# Side-chain replacements in a nanobody against an anti-sigma factor

The target was an anti-sigma factor from Betaproteobacteria.

Target sequence: MTEREGVKMVMQGNLDMDTVPVLYATGLKHLAGADLHVDFSRVEAVDSAAVSMLLGWARTAQRGQRELRVAGLPDDLLSLARLYGVDELLPRQSE

Starting nanobody (numbered sequentially, like the target): DVQLQASGGGSVQAGGSLRLSCVASQNVSRFIVVGWYRQVPGSQRERVALIIDGRPYYAGSVEGRFTISRDNAKNSIYLQMNNLKPEDSAVYYCRAVRSTEYWGQGTQVTVSS

This is the structural model for those sequences.
Amino acid sequence: MTEREGVKMVMQGNLDMDTVPVLYATGLKHLAGADLHVDFSRVEAVDSAAVSMLLGWARTAQRGQRELRVAGLPDDLLSLARLYGVDELLPRQSE
Amino acid sequence: DVQLQASGGGSVQAGGSLRLSCVASQNVSRFIVVGWYRQVPGSQRERVALIIDGRPYYAGSVEGRFTISRDNAKNSIYLQMNNLKPEDSAVYYCRAVRSTEYWGQGTQVTVSS
């Protein structure tokens, strides 16, 4: 029986075109080697870049058979995902 | 002020192909999301395919058979539908999203066994 270790990322501030590219790449590097847990509870604002980042991470995690967990998704992000029609594609999280 | 005109539907036998087209009245590259939905009478509209940030996403029931594309020069969104099944019969609607959503009028696809 092997217990898998994960990496934690804490997001904060604005998730937009200026901040997302580095964060996205960082999450991809983590997913190449480990499961990833991302805490969004300190995020202040989001736009379409944040939604795209989550979708890209979820796709990578699925293809690499990694677990991606998210917590504290802001209502604004959920609303954008709903408007874009991709809310069912977002990572699931435990309550 | 944004209009989407869908076309390309028709009747086809199972195993056949159709290509749906959706022409936008404005530059299609300005939309964050473009996509295709379908609806059978009495059911909710369901997502078939979309492009967000240049990446396509497909419903599981159509993956490998359908291909969504965007041609910015022609202000058009396409859905290539191969290996059609009777379960694919529906009215197909194109959708585009910027700050709000816009829908085409629909085009009927009928697949007979």

All structures and outcomes described here were computed, and no affinity was measured.

## R55E/S99N

Binder Arg55 in CDR2 hydrogen-bonded to target Tyr24, while Ser99 in CDR3 only grazed target Leu83. Relative to the starting design, the paired replacements raised predicted affinity, and the variant became the running best.

Glu55 formed a salt bridge with target Arg59, whereas Asn99 remained peripheral. Charge complementarity was a plausible explanation, although this variant could not separate the two replacements.

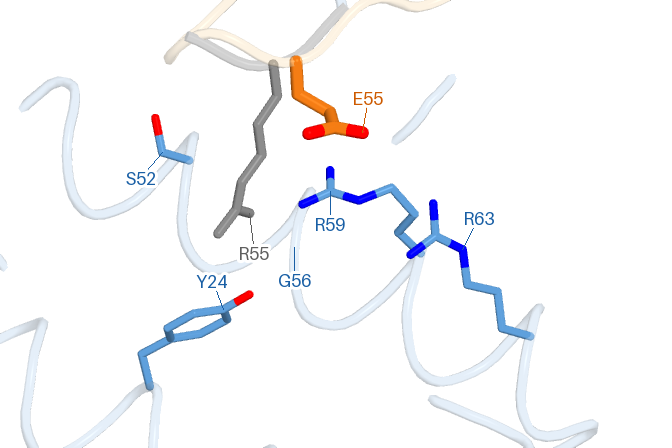
R55E near target Tyr24 and Arg59, with the old side chain gray, the new one orange and target residues blue. Each close-up shows one of several predicted models, with close polar atoms joined by dashes; the text follows the consensus of the predictions, so the two can differ.

## E101P

Binder Glu101 in CDR3 made only glancing contact with target Leu83. Predicted affinity improved with proline, and the replacement was carried forward.

Pro101 was equally marginal, but binder Pro56 gained a backbone hydrogen bond to target Arg59, and binder Tyr57 packed against that arginine. The benefit may have been indirect, perhaps through a stiffer loop.

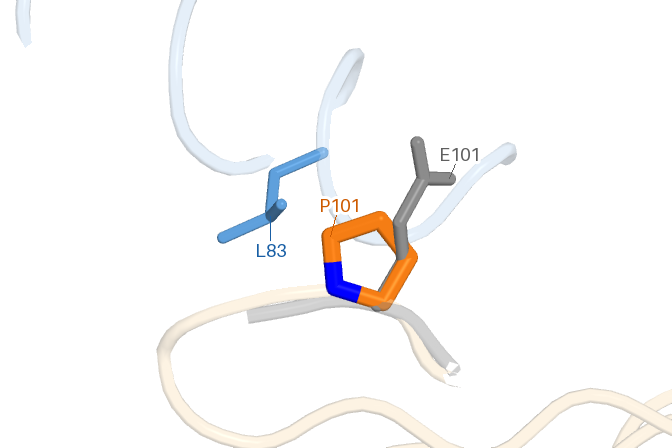
E101P beside target Leu83.

## I32L/V97T

Binder Ile32 in CDR1 lay against target Ser48 and Tyr84, and Val97 in CDR3 against target Leu83 and Tyr84. The variant was predicted to bind far less strongly than the running best.

No reliable binding orientation emerged. Altered branching at position 32 or a hydroxyl at position 97 could have disturbed the packing around Tyr84.

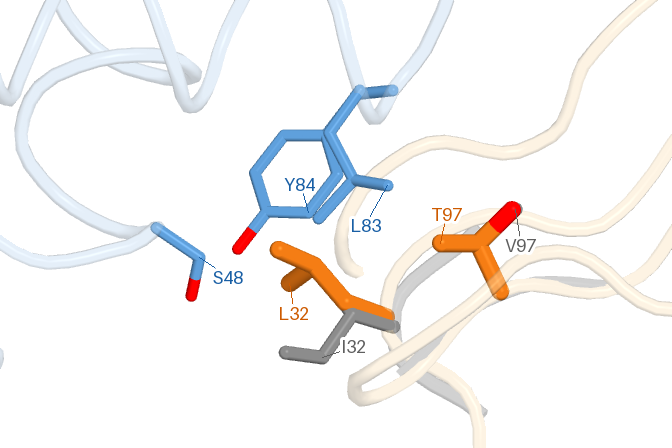
I32L/V97T superimposed on the earlier design's pose, with target Ser48, Leu83 and Tyr84.

## Y57F

Binder Tyr57 in CDR2 rested on target Leu55, Arg59 and Leu89. Benchmarked against the running best, the phenylalanine variant ranked lower for predicted binding.

Phe57 retained Leu55 and Arg59 and met target Gly56, but lost Leu89. Binder Ile32 also left target Ser48. New polar contacts, including a salt bridge between binder Glu63 and target Arg63, apparently did not compensate for the shorter side chain.

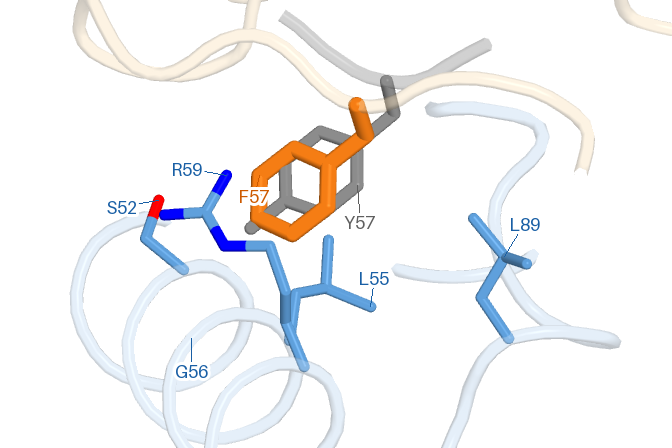
Y57F among target Leu55, Gly56, Arg59 and Leu89.

## I52L

Binder Ile52 in CDR2 packed between target Leu55 and Tyr84. Versus the running best, I52L was predicted to bind better, and it joined R55E/S99N/E101P.

Leu52 touched the same partners, so the contacts alone did not explain the gain. Moving the branch point away from the backbone may have improved the fit to this hydrophobic surface.

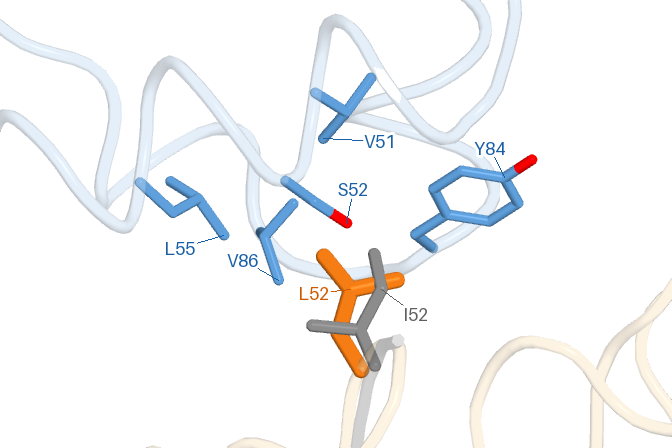
I52L with target Leu55, Tyr84 and Val86.

## L50K/Y57D

Binder Leu50 in CDR2 covered target Val86, while Tyr57 spanned target Leu55, Arg59 and Leu89. The computed result was a large loss of binding relative to the running best.

The complex could not be modelled with confidence. Both replacements introduced charge at largely nonpolar contacts, where shedding water would be costly, and either could have been responsible.

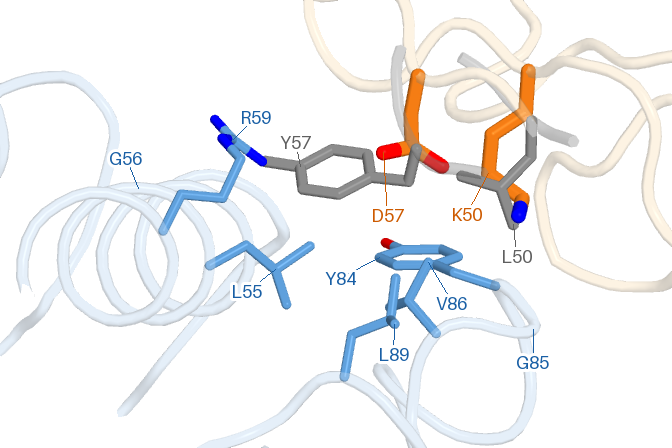
L50K/Y57D near target Leu55, Arg59, Val86 and Leu89.

## Y57W

Tryptophan replaced binder Tyr57, the ring lying across target Leu55, Arg59 and Leu89. Predicted affinity was neither appreciably raised nor lowered, and tyrosine was retained.

Trp57 preserved these contacts, including the one with Leu89 that phenylalanine had lost. The site appeared to accept a larger aromatic group without rewarding the extra bulk.

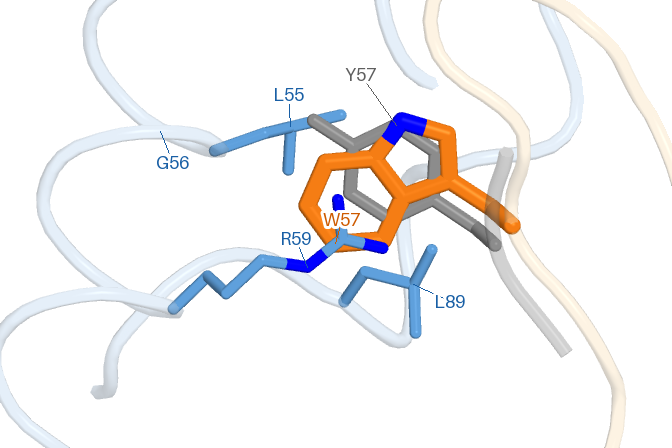
Y57W against target Leu55, Arg59 and Leu89.

## L50P/E55R

Binder Leu50 contacted target Val86, and Glu55 was paired with target Arg59. Predicted affinity was compromised relative to the running best.

Pro50 scarcely reached Val86. Arg55 recovered its hydrogen bond to target Tyr24 but brought positive charge close to Arg59. Binder Leu52 and Tyr57 lost their packing on target Tyr84 and Arg59, respectively. Poorer packing and repulsion together may have outweighed the polar contacts gained elsewhere.

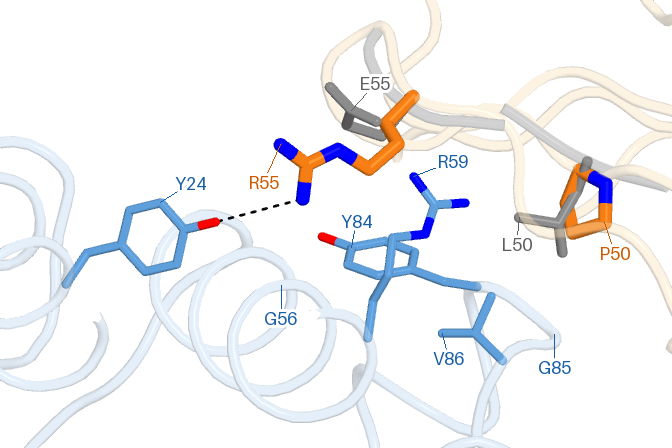
L50P/E55R with target Tyr24, Arg59 and Val86.

## L50G

Glycine replaced binder Leu50, which had packed against target Val86. The variant was expected to bind much less strongly than the running best.

Gly50 made no lasting contact with the target, and binder Asp53 lost its packing on target Ser52. Removing the side chain probably left a cavity, which a new hydrogen bond from binder Arg47 to the target Gly85 backbone could not offset.

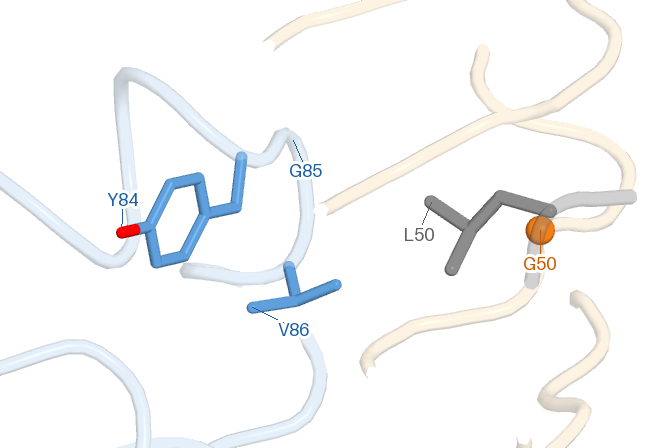
L50G opposite target Tyr84, Gly85 and Val86.

## L52I/Y57R

Binder Leu52 touched target Leu55 and Tyr84, and Tyr57 touched target Leu55, Arg59 and Leu89. This variant ranked far below the running best for predicted binding.

No dependable arrangement of the complex was found. Isoleucine had supported an interface in earlier designs, which made the new positive charge near Arg59 the likelier cause.

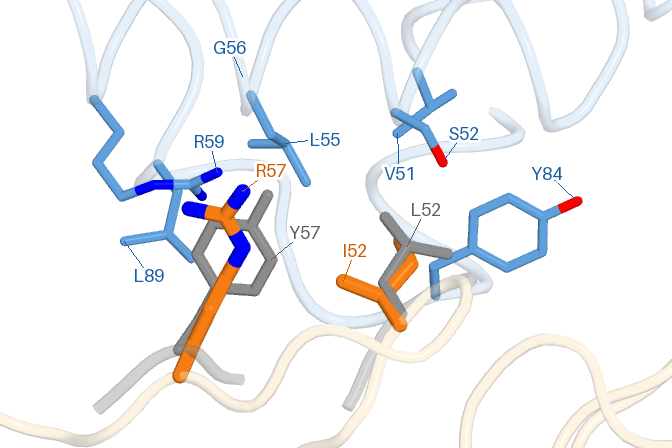
L52I/Y57R near target Leu55, Arg59, Tyr84 and Leu89.

## V33Y

Binder Val33 in CDR1 sat against the ring of target Tyr84. Versus the running best, V33Y was predicted to bind far worse.

The nanobody's placement became uncertain. A bulky ring may have crowded a space suited to valine, though no contacts were available to confirm this.

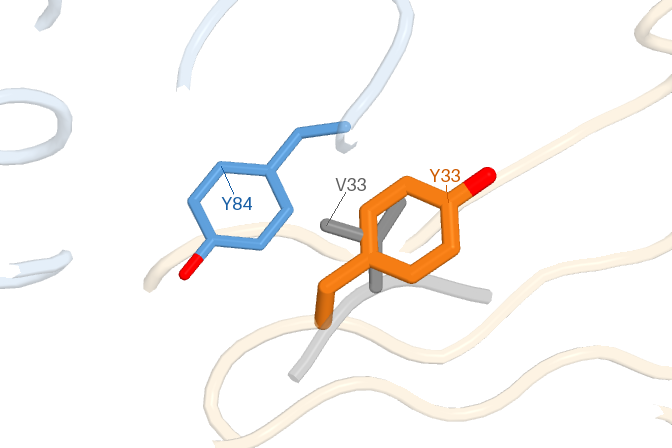
V33Y beside target Tyr84.

## I32R

Binder Ile32 bridged target Ser48 and Tyr84. With arginine in its place, the computed result was weaker binding than that of the running best.

Arg32 kept both contacts and added a hydrogen bond to Ser48, while binder Asp53 lost its packing on target Ser52. The bond may not have repaid the cost of confining a flexible, charged side chain.

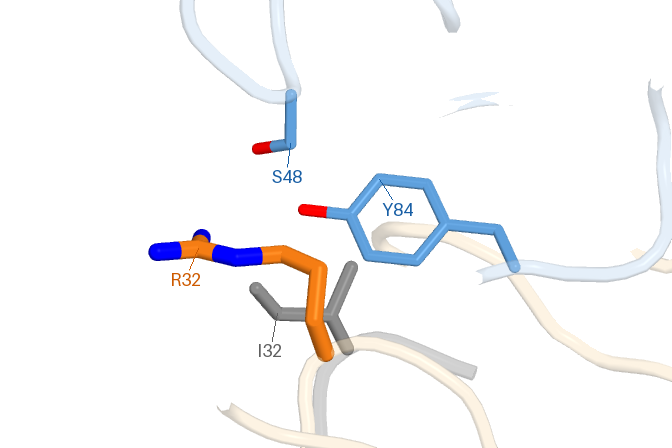
I32R with target Ser48 and Tyr84.

## N99S

Binder Asn99, which merely brushed target Leu83, was returned to serine. Predicted affinity stayed essentially level with the running best, and asparagine was kept.

Ser99 was just as peripheral. This indifference suggested that R55E had supplied the gain in the first variant.

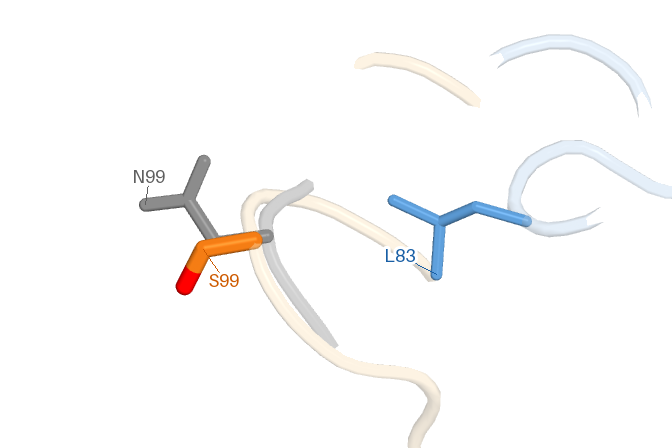
N99S near target Leu83.

## L50M

Methionine replaced binder Leu50 at its contact with target Val86. Predicted affinity fell below that of the running best.

Met50 still packed on Val86, but binder Ile32 lost target Ser48 and binder Tyr57 lost target Leu89, while binder Arg47 and Arg95 gained hydrogen bonds to the target backbone. The longer, unbranched chain may have shifted the interface, implying that shape mattered alongside hydrophobicity.

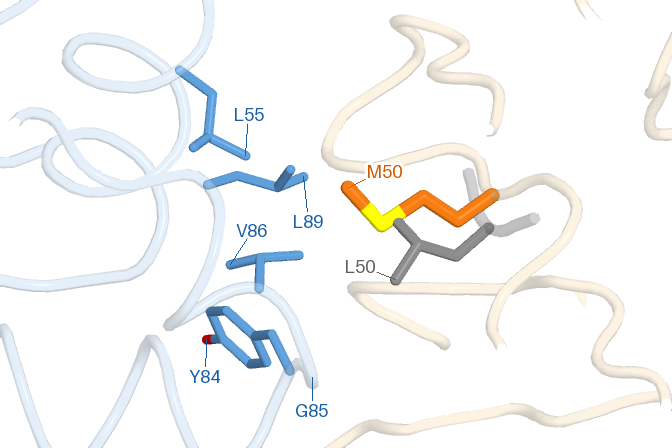
L50M among target Leu55, Val86 and Leu89.

## Y57R

Arginine alone replaced binder Tyr57, which lay on target Leu55, Arg59 and Leu89. The variant was modelled as binding far less strongly than the running best.

Arg57 still reached both leucines but placed like charge near Arg59, making repulsion a likely cause. A salt bridge gained between binder Arg47 and target Glu88 did not rescue it. This replacement could by itself have accounted for the L52I/Y57R result.

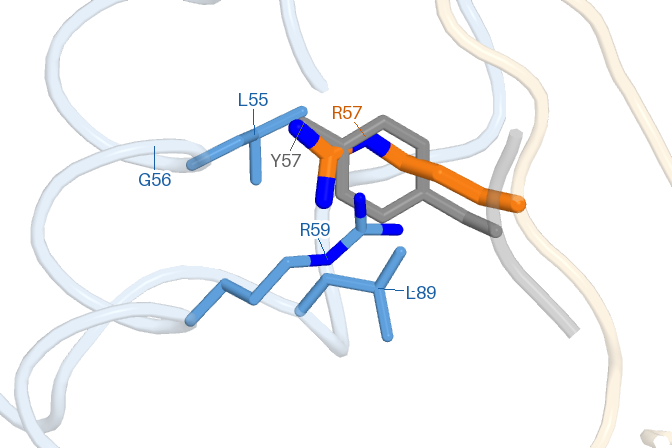
Y57R with target Leu55, Arg59 and Leu89.

## N99K

Lysine replaced binder Asn99 at the fringe of the interface, beside target Leu83. The variant ranked about equally with the running best for predicted binding and was not adopted.

Lys99 also made little contact. Its charge was presumably tolerated because it could remain in solvent.

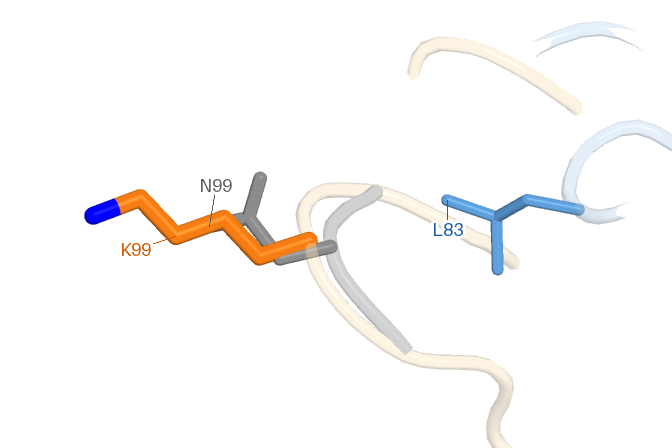
N99K beside target Leu83.

## I32Y/R95F

Binder Ile32 packed on target Ser48 and Tyr84, while Arg95 in CDR3 hydrogen-bonded to the backbone of target Leu83. Versus the running best, the pair was predicted to bind far worse.

No trustworthy model of the complex resulted. Phenylalanine could not supply arginine's hydrogen bond, and tyrosine may have crowded position 32, but their effects could not be separated.

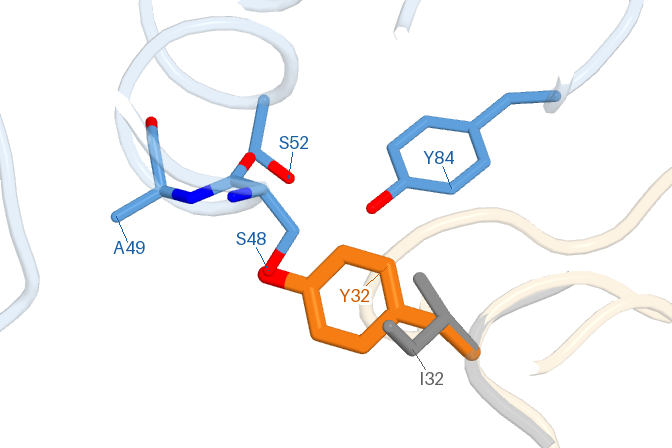
I32Y superimposed on the earlier design's pose, with target Ser48, Ser52 and Tyr84.

## The final design

The best design overall carried I52L/R55E/S99N/E101P. Its interface was confidently modelled, and its predicted binding far exceeded that of the starting nanobody.

Final sequence: DVQLQASGGGSVQAGGSLRLSCVASQNVSRFIVVGWYRQVPGSQRERVALILDGEPYYAGSVEGRFTISRDNAKNSIYLQMNNLKPEDSAVYYCRAVRNTPYWGQGTQVTVSS

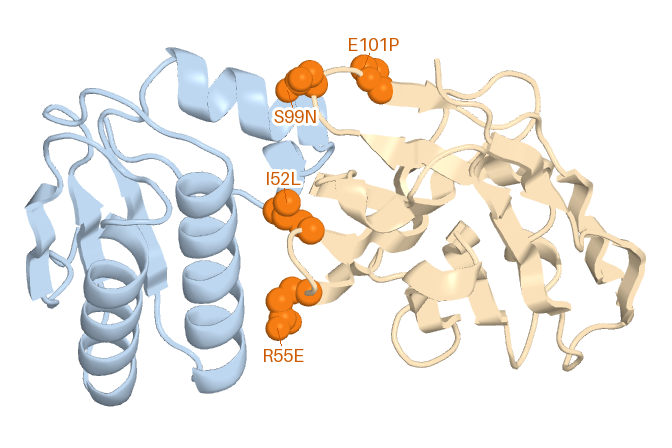
The final complex, with the target pale blue, the binder pale orange and the side chains that differ from the start as orange spheres.

## What the target favored

The predictions favored close aliphatic packing on the helical surface formed by target Leu55, Leu83, Tyr84 and Val86. Leucine was the best residue tried at binder positions 50 and 52, accompanied by the compact Ile32, Val33 and Val97. Binder position 57 called for tyrosine or tryptophan, which spanned target Leu55, Arg59 and Leu89.

The favored polar arrangement paired binder Glu55 and the Pro56 backbone with target Arg59. Binder Asp53 hydrogen-bonded to target Ser52 and binder Arg95 to the target Leu83 backbone, although neither was tested alone. At the binder's periphery, proline was preferred to glutamate at position 101, while position 99 accepted serine, asparagine or lysine.

The predictions argued against positive charge near target Arg59, charge at nonpolar contacts, a large ring at binder position 33 and loss of the side chain at binder position 50. Extra hydrogen bonds and salt bridges were poor compensation when the packing was disturbed.